# A nanobody on the helices and strand of an EthD domain

The surface this nanobody covers, on a bacterial EthD domain-containing protein, has two parts: a helical stretch rich in charged side chains, and a more hydrophobic strand with its adjoining loop. All structures and outcomes described here come from computation, and none has been measured.

Target sequence: MLYGEPERPEEFDHYYDQTHVPLASKMRGLSRWTITKFEPAPDGTPPPYYYAAELYAETREALEEVLASDEGRAANADVEEFATGGAVYCFGPEVDVPVEGSSR

Starting nanobody: DVQLVESGGGLVQPGGSLRLSCAASGDVSSIFDAGWYRQAPGKQRELVATITSYGKANYADSVKGRFTISRDNAKNTVYLQMNSLRPEDTAVYYCNALISPGGPEYYNYWGQGTLVTVSS

A model of the two together, with the target as the first chain:
């Protein structure tokens, strides 16, 4: 999920942390869940998205079942309460890219 | 300019049947997950049924065996077949879906609702 710049970033952050995360944490069947708050450019330009939430499951079907559960639908419905900059959903398989040593 | 429009609500006697439709209109490329919710007067909105993009359905316990969710991806339409209706099924029914207007991004949409009244 990618969230657009909210009208009130401090209110978004507070609601997300205090209300949305506890509600969405009731979802079962995720193997990983991460949150990224994007940083502005060095010149202060806002990023194209404000927040990313990455939800992982073992299969596409397993992920869809989590999102279609009572808890998943409740979490999705709650997005309207704080995402004044909108929310975009994208789906795809994660592919690990092998990395060789950290030479610079 | 994507819209979800519910239809098929109305007044029905207990034990009767109704079929709700939720049609996605505008620039619709595909529908991902979809669901039906209902809200009775003075109550919180509750989940009724959900369907995955590949057609797997889930139901609230209160409607299992009576209601069937289905989808027609070619028509961008989601259905709720409601059988053996009871007075407690009286509510405004809303559809909700993740819809792509084109490209890889999906957005969440809600319909405006259709009223179902079951009166004895």
């Amino acid at each position: 999920m990618l969230y657009g710049e909210p009208e009130r970033p401090e209110e978004f952050d507070h609601y997300y942390d205090q209300t949305h995360v506890p509600l969405a944490s009731k979802m079962r069947g995720l193997s990983r869940w991460t949150i990224t708050k994007f940083e502005p450019a060095p010149d202060g330009t806002p990023p194209p998205y404000y927040y990313a939430a990455e939800l992982y499951a073992e299969t596409r079907e397993a992920l869809e079942e989590v999102l279609a559960s009572d808890e998943g639908r409740a979490a999705n419905a709650d997005v309207e309460e704080f995402a004044t900059g909108g929310a975009v959903y994208c789906f795809g398989p994660e592919v690990d890219v092998p990395v060789e040593g950290s030479s610079r | 300019d994507v819209q979800l429009v519910e239809s098929g609500g109305g007044l029905v006697q207990p034990g009767g049947s109704l079929r709700l439709s939720c049609a996605a209109s505008g620039d619709v490329s595909s529908i991902f997950d979809a669901g039906w919710y209902r809200q009775a007067p003075g109550k919180q909105r509750e989940l009724v049924a959900t369907i995955t993009s590949y057609g797997k359905a889930n139901y609230a316990d209160s409607v299992k065996g009576r209601f069937t969710i289905s989808r027609d991806n070619a028509k961008n339409t989601v259905y709720l077949q409601m059988n053996s209706l009871r007075p407690e099924d009286t509510a405004v029914y809303y559809c909700n879906a993740l819809i792509s207007p084109g490209g890889p991004e999906y957005y969440n949409y809600w319909g405006q609702g259709t009223l179902v009244t079951v009166s004895s």

Residues are numbered sequentially along each chain, without an antibody numbering scheme. Each trial makes substitutions in the incumbent, the best nanobody so far, and is compared with it.

## The acidic helix and the neighbouring strand

The first trial changes Phe32 to Leu and Asp33 to His in CDR1, and the variant is predicted to bind worse. Phe32 rests against target Arg60, Glu64 and Phe91, while Asp33 lies near the like charge of Glu64. Removing that repulsion might seem helpful, but the variant cannot be placed reliably, and neither substitution can be singled out.

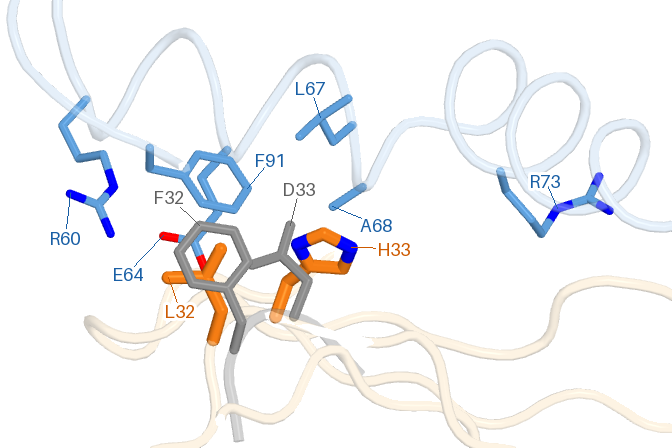
Phe32 to Leu and Asp33 to His near target Arg60, Glu64 and Phe91, with old side chains gray, new ones orange and target residues blue. Here and below, any dashes link polar atoms that lie close in one sampled model; some don't hold up in repeat predictions, and the text doesn't count them.

Changing Tyr54 to Phe in CDR2 leaves the predicted binding about the same. The ring still lies against target Glu61 and Glu64, but hydrogen bonds to Glu65 and the Glu61 backbone disappear. The hydroxyl apparently adds little, and Tyr54 stays for now.

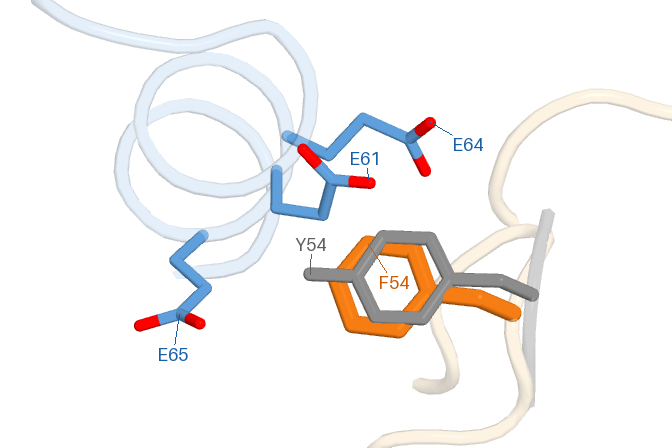
Tyr54 to Phe beside target Glu61, Glu64 and Glu65.

With Phe32 to Asn in CDR1 and Thr50 to Ser in CDR2, the modelled interface improves, and both are kept. Asn32 gives up target Arg60, still touches Phe91 and adds a hydrogen bond to Glu64. Ser50 preserves threonine's packing on target Ala68 and Arg73 and its bond to the Ala68 backbone. Binder Asp33 now also bonds to that backbone, while Thr52 and Tyr54 gain packing on target Glu65. The smaller pair may let the loops settle closer.

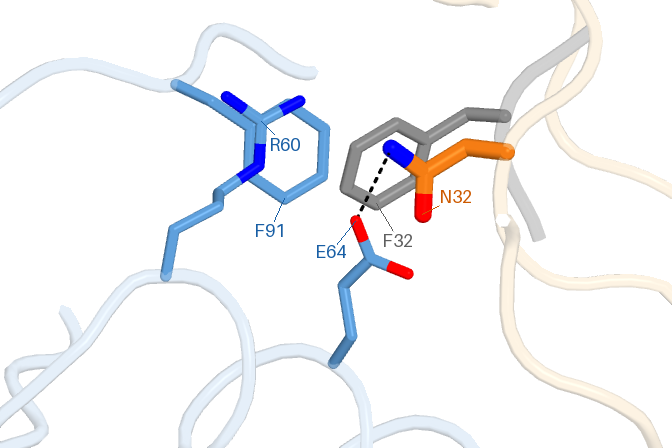
Phe32 to Asn among target Arg60, Glu64 and Phe91.

Tyr107 to Phe, in CDR3, scores level with the incumbent and is not adopted. Either ring packs against target Val88, so the hydroxyl seems dispensable. A new contact between binder Tyr37 and target Ala77 brings no evident benefit.

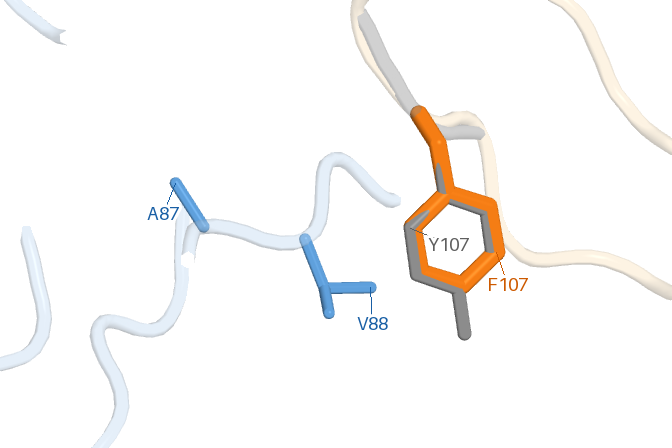
Tyr107 to Phe beside target Ala87 and Val88.

Next come Asn32 to Gly in CDR1 and Ser53 to Phe in CDR2, and the variant scores far below the incumbent. Both original residues hydrogen-bond to target Glu64, Ser53 through backbone and side chain alike. Neither new side chain can do so, a possible reason why no dependable binding arrangement emerges.

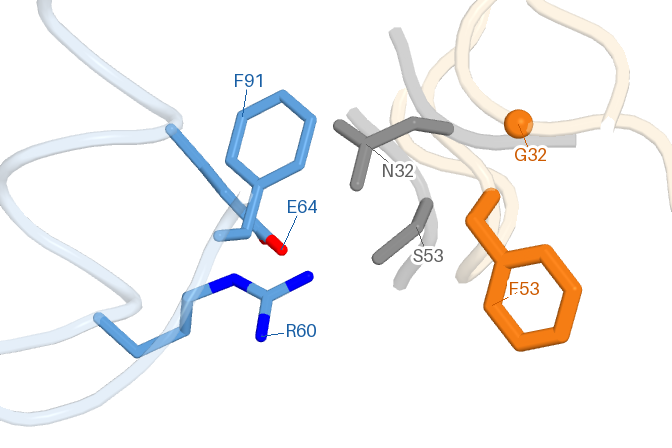
Asn32 to Gly and Ser53 to Phe near target Arg60, Glu64 and Phe91.

Ala34 to Asn in CDR1, together with Tyr106 to Arg in CDR3, is predicted to bind far worse. Ala34 only grazes target Arg73, whereas Tyr106 pairs its backbone with target Tyr89 and packs on Tyr89 and Phe91. A charged side chain may suit this aromatic patch poorly, but the variant's position is uncertain and Asn34 could also be responsible.

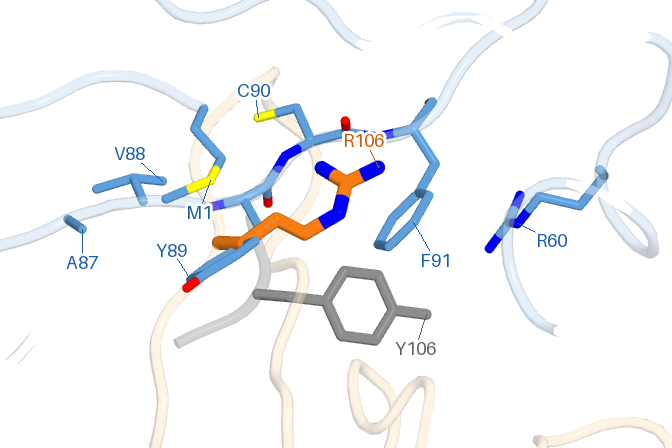
Tyr106 to Arg, laid onto the earlier design's pose, near target Val88, Tyr89 and Phe91.

## CDR1 and CDR2 along the helical face

When Thr52 changes to Lys in CDR2, the modelled interface deteriorates sharply. Threonine fits against target Glu64 and Glu65, where a positive charge looks attractive, yet the variant finds no convincing placement. The likely inference is that the site has too little room for lysine's long chain.

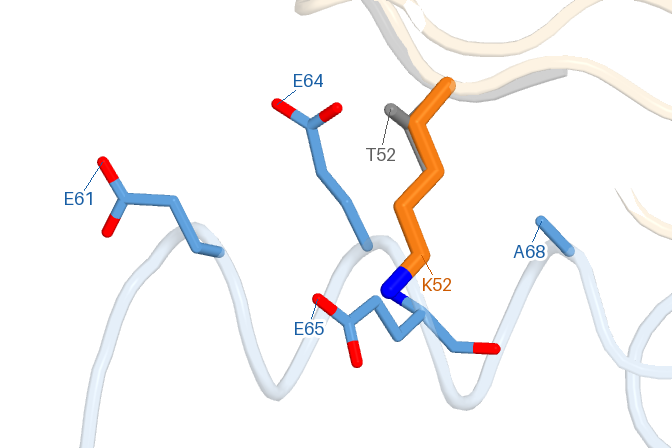
Thr52 to Lys, laid onto the earlier design's pose, near target Glu64, Glu65 and Ala68.

Tyr54 to Phe is tried again in CDR2, now alongside Asn32 and Ser50. It scores above the incumbent and is carried forward. The hydrogen bonds go as before, but this time the ring retains packing on target Glu65 as well as Glu61 and Glu64. That broader contact may explain the different result, since an aromatic ring can lie along the nonpolar stems of glutamates.

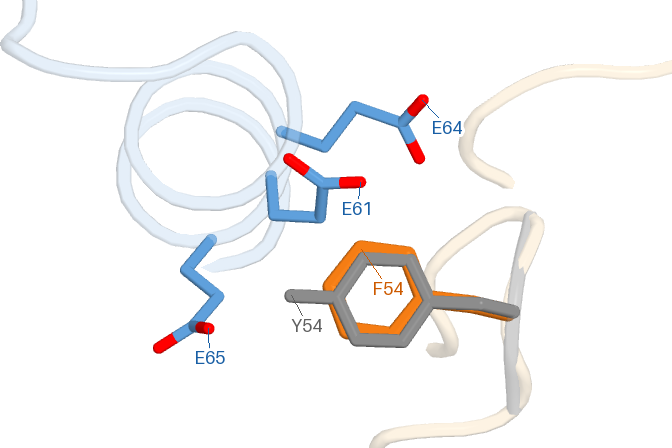
Tyr54 to Phe against target Glu61, Glu64 and Glu65.

The variant with Asp33 to Gly in CDR1 is predicted to bind better and becomes the incumbent. Aspartate packs on target Glu64 and Ala68 and bonds to the Ala68 backbone; glycine merely brushes Arg73. Binder Asn32 also loses packing on target Glu64, and binder Tyr37 on Arg73. Removing a negative charge beside Glu64 plausibly outweighs these losses.

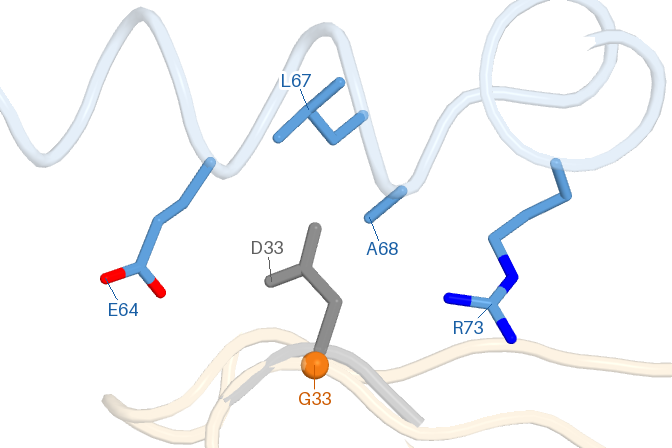
Asp33 to Gly near target Glu64, Ala68 and Arg73.

Combining Gly35 to Tyr in CDR1 with Tyr59 to Glu in CDR2 makes the modelled interface deteriorate. Where glycine hardly reaches target Arg73, Tyr35 bonds to it and packs on it and Ala68. However, binder Ser50 loses its packing on those same residues, and binder Arg45 loses a salt bridge to target Glu80. Position 59 gives up a faint contact with target Asp70. The new ring may displace existing contacts, though its effect is not isolated.

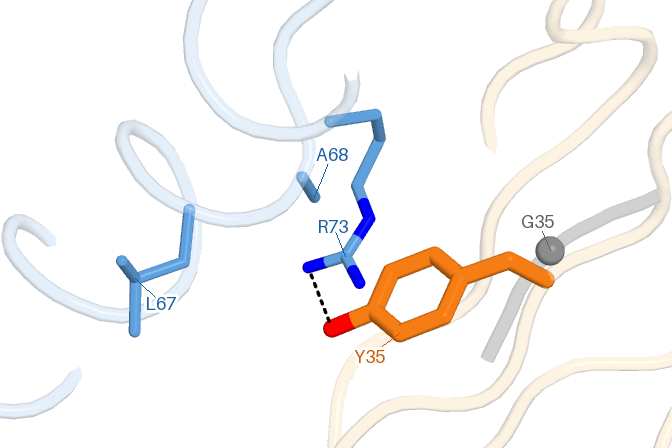
Gly35 to Tyr near target Leu67, Ala68 and Arg73.

Returning Asn32 to Phe in CDR1 while changing Tyr107 to Ser in CDR3 scores below the incumbent. Phe32 regains packing on target Arg60 and Glu64 but forfeits the Glu64 hydrogen bond. Ser107 scarcely reaches target Val88, which also loses contact with binder Glu105, and binder Thr52 slips off target Glu65. Gains elsewhere, including a bond from binder Asn108 to target Tyr89, apparently do not compensate.

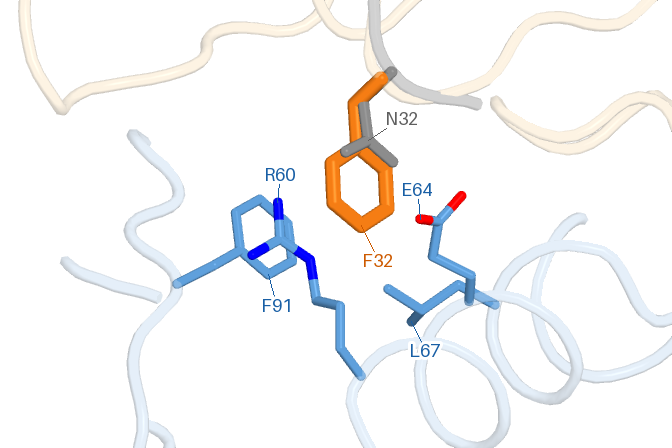
Asn32 to Phe among target Arg60, Glu64 and Phe91.

## CDR3 and the surface around target Tyr89

Leu98 to Thr is predicted to bind far worse. This CDR3 leucine leans on target Tyr89, and with threonine the complex can no longer be modelled with confidence. A shorter, more polar side chain probably fails to cover the ring.

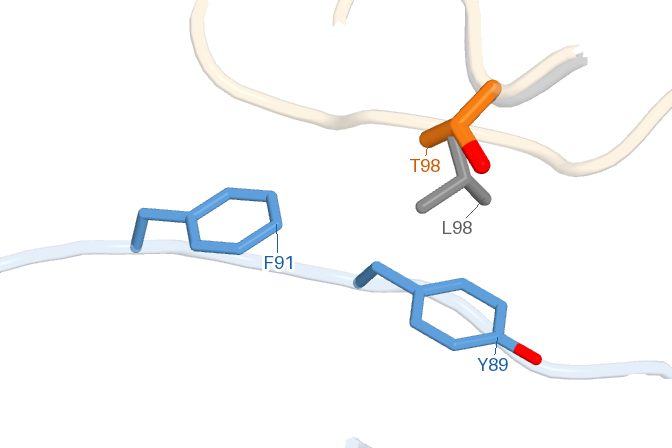
Leu98 to Thr, laid onto the earlier design's pose, near target Tyr89 and Phe91.

Leu98 to Phe with Pro104 to Met, both in CDR3, scores below the incumbent. Phe98 keeps target Tyr89 and adds Asn76, while Met104, like proline, only skims Tyr89 and Cys90. Binder Tyr37 also regains packing on target Arg73. These contacts do not explain the decline.

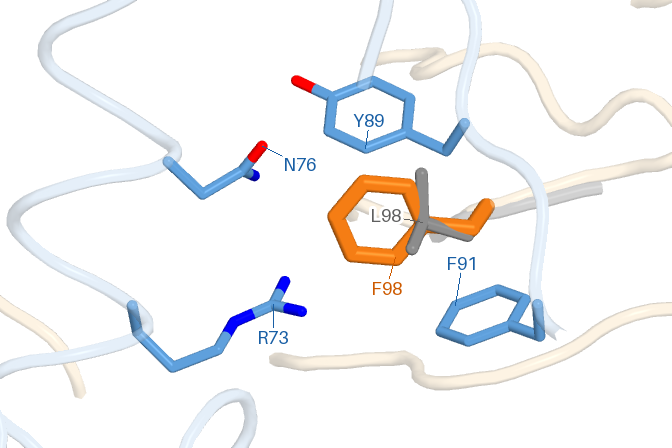
Leu98 to Phe near target Asn76, Tyr89 and Phe91.

The modelled interface improves with Ile99 to Val and Pro101 to Thr, and both are retained. Neither CDR3 position touches the target steadily, before or after. An effect on loop shape or flexibility is conceivable, but the contacts offer no explanation.

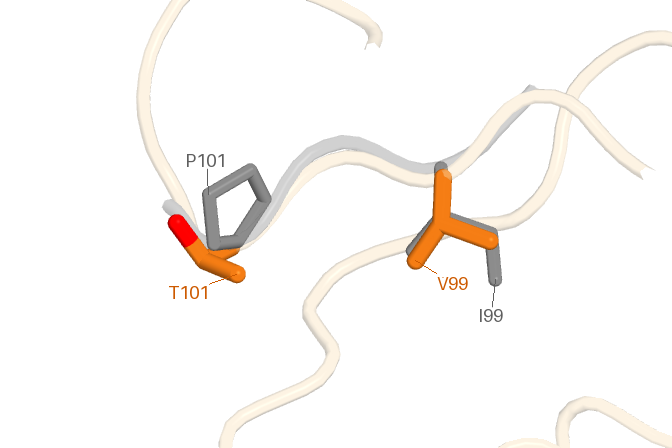
Ile99 to Val and Pro101 to Thr, with no target residue close enough to be drawn.

A variant carrying Ser53 to Ile in CDR2 and Leu98 to Trp in CDR3 scores far below the incumbent. Isoleucine lacks serine's hydroxyl for bonding to target Glu64, and tryptophan is much bulkier than the leucine on target Tyr89. Either could account for the lack of a trustworthy model of the complex.

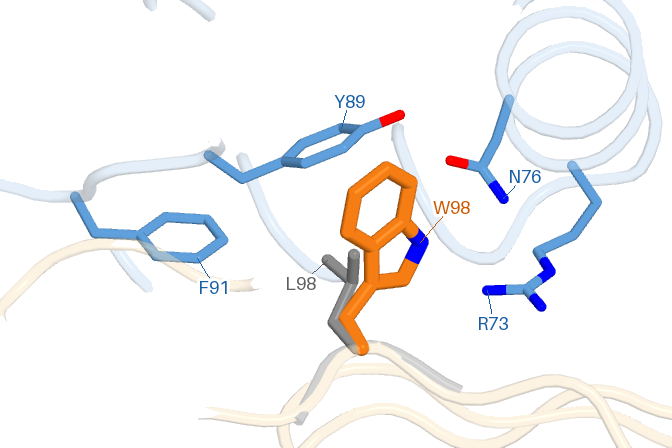
Leu98 to Trp, laid onto the earlier design's pose, near target Arg73, Asn76 and Tyr89.

With Asn96 to Gly at the base of CDR3, the nanobody is predicted to bind worse. The backbone bond to target Arg73 survives, but side-chain bonds to Arg73 and Asn76 vanish. Target Glu80 gains packing from binder Trp110 and loses its salt bridge with binder Arg45. The amide appears to anchor this polar region.

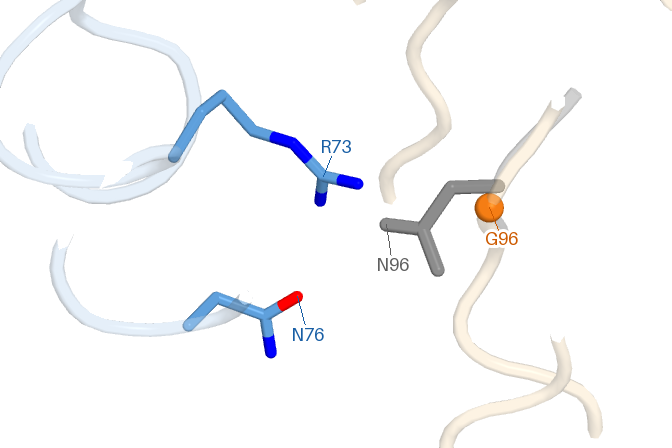
Asn96 to Gly beside target Arg73 and Asn76.

Tyr106 to Ile, in CDR3, scores below the incumbent. Backbone pairing with target Tyr89 persists, as does packing on Tyr89 and Phe91, so the contacts alone give no reason. A flat ring may simply fit these aromatics better than a branched chain.

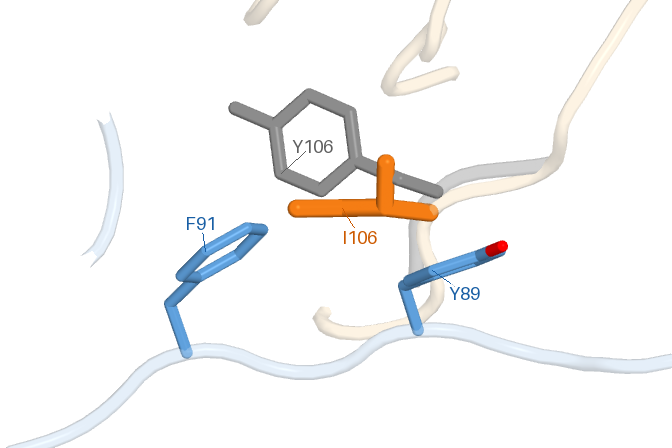
Tyr106 to Ile against target Tyr89 and Phe91.

## What this target wants from a binder

The best design overall carries Phe32 to Asn, Asp33 to Gly, Thr50 to Ser, Tyr54 to Phe, Ile99 to Val and Pro101 to Thr. It is predicted to bind far better than the starting nanobody, with moderate confidence in the modelled interface.

Final nanobody: DVQLVESGGGLVQPGGSLRLSCAASGDVSSINGAGWYRQAPGKQRELVASITSFGKANYADSVKGRFTISRDNAKNTVYLQMNSLRPEDTAVYYCNALVSTGGPEYYNYWGQGTLVTVSS

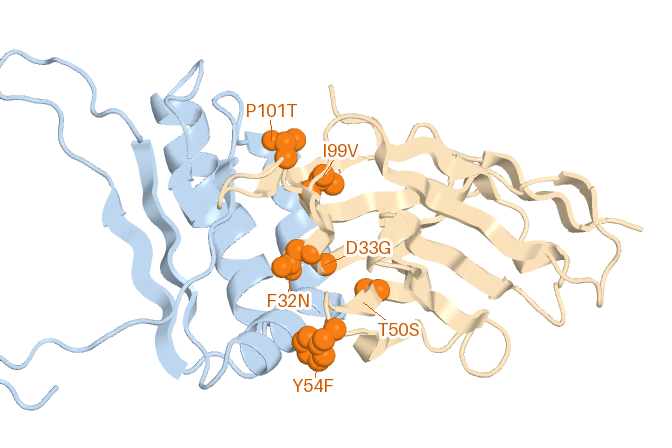
The final complex, with the target pale blue, the binder pale orange and side chains that differ from the start as orange spheres.

Along target Glu61, Glu64, Glu65 and Ala68, the predictions favor compact binder residues, with Gly33, Thr52 and the hydrogen-bonding Ser53, flanked by the Phe54 ring and a salt bridge from Lys56 to target Glu65. Asn32 and Ser50 are supported as a pair, as are the more distant Val99 and Thr101.

Around target Arg73, Asn76 and Glu80, they favor polar partners, notably the binder's Asn96 amide, accompanied by framework Tyr37, Arg45 and Trp110. On target Val88, Tyr89 and Phe91, they favor hydrophobic cover from binder Leu98, Tyr106 with its backbone pairing, and an aromatic ring at 107.

The predictions argue against aspartate at binder position 33, lysine at 52, glycine at 96, threonine at 98 and isoleucine at 106. Bulkier residues at 35, 53 and 98 also warrant caution, although each was tried only alongside another substitution.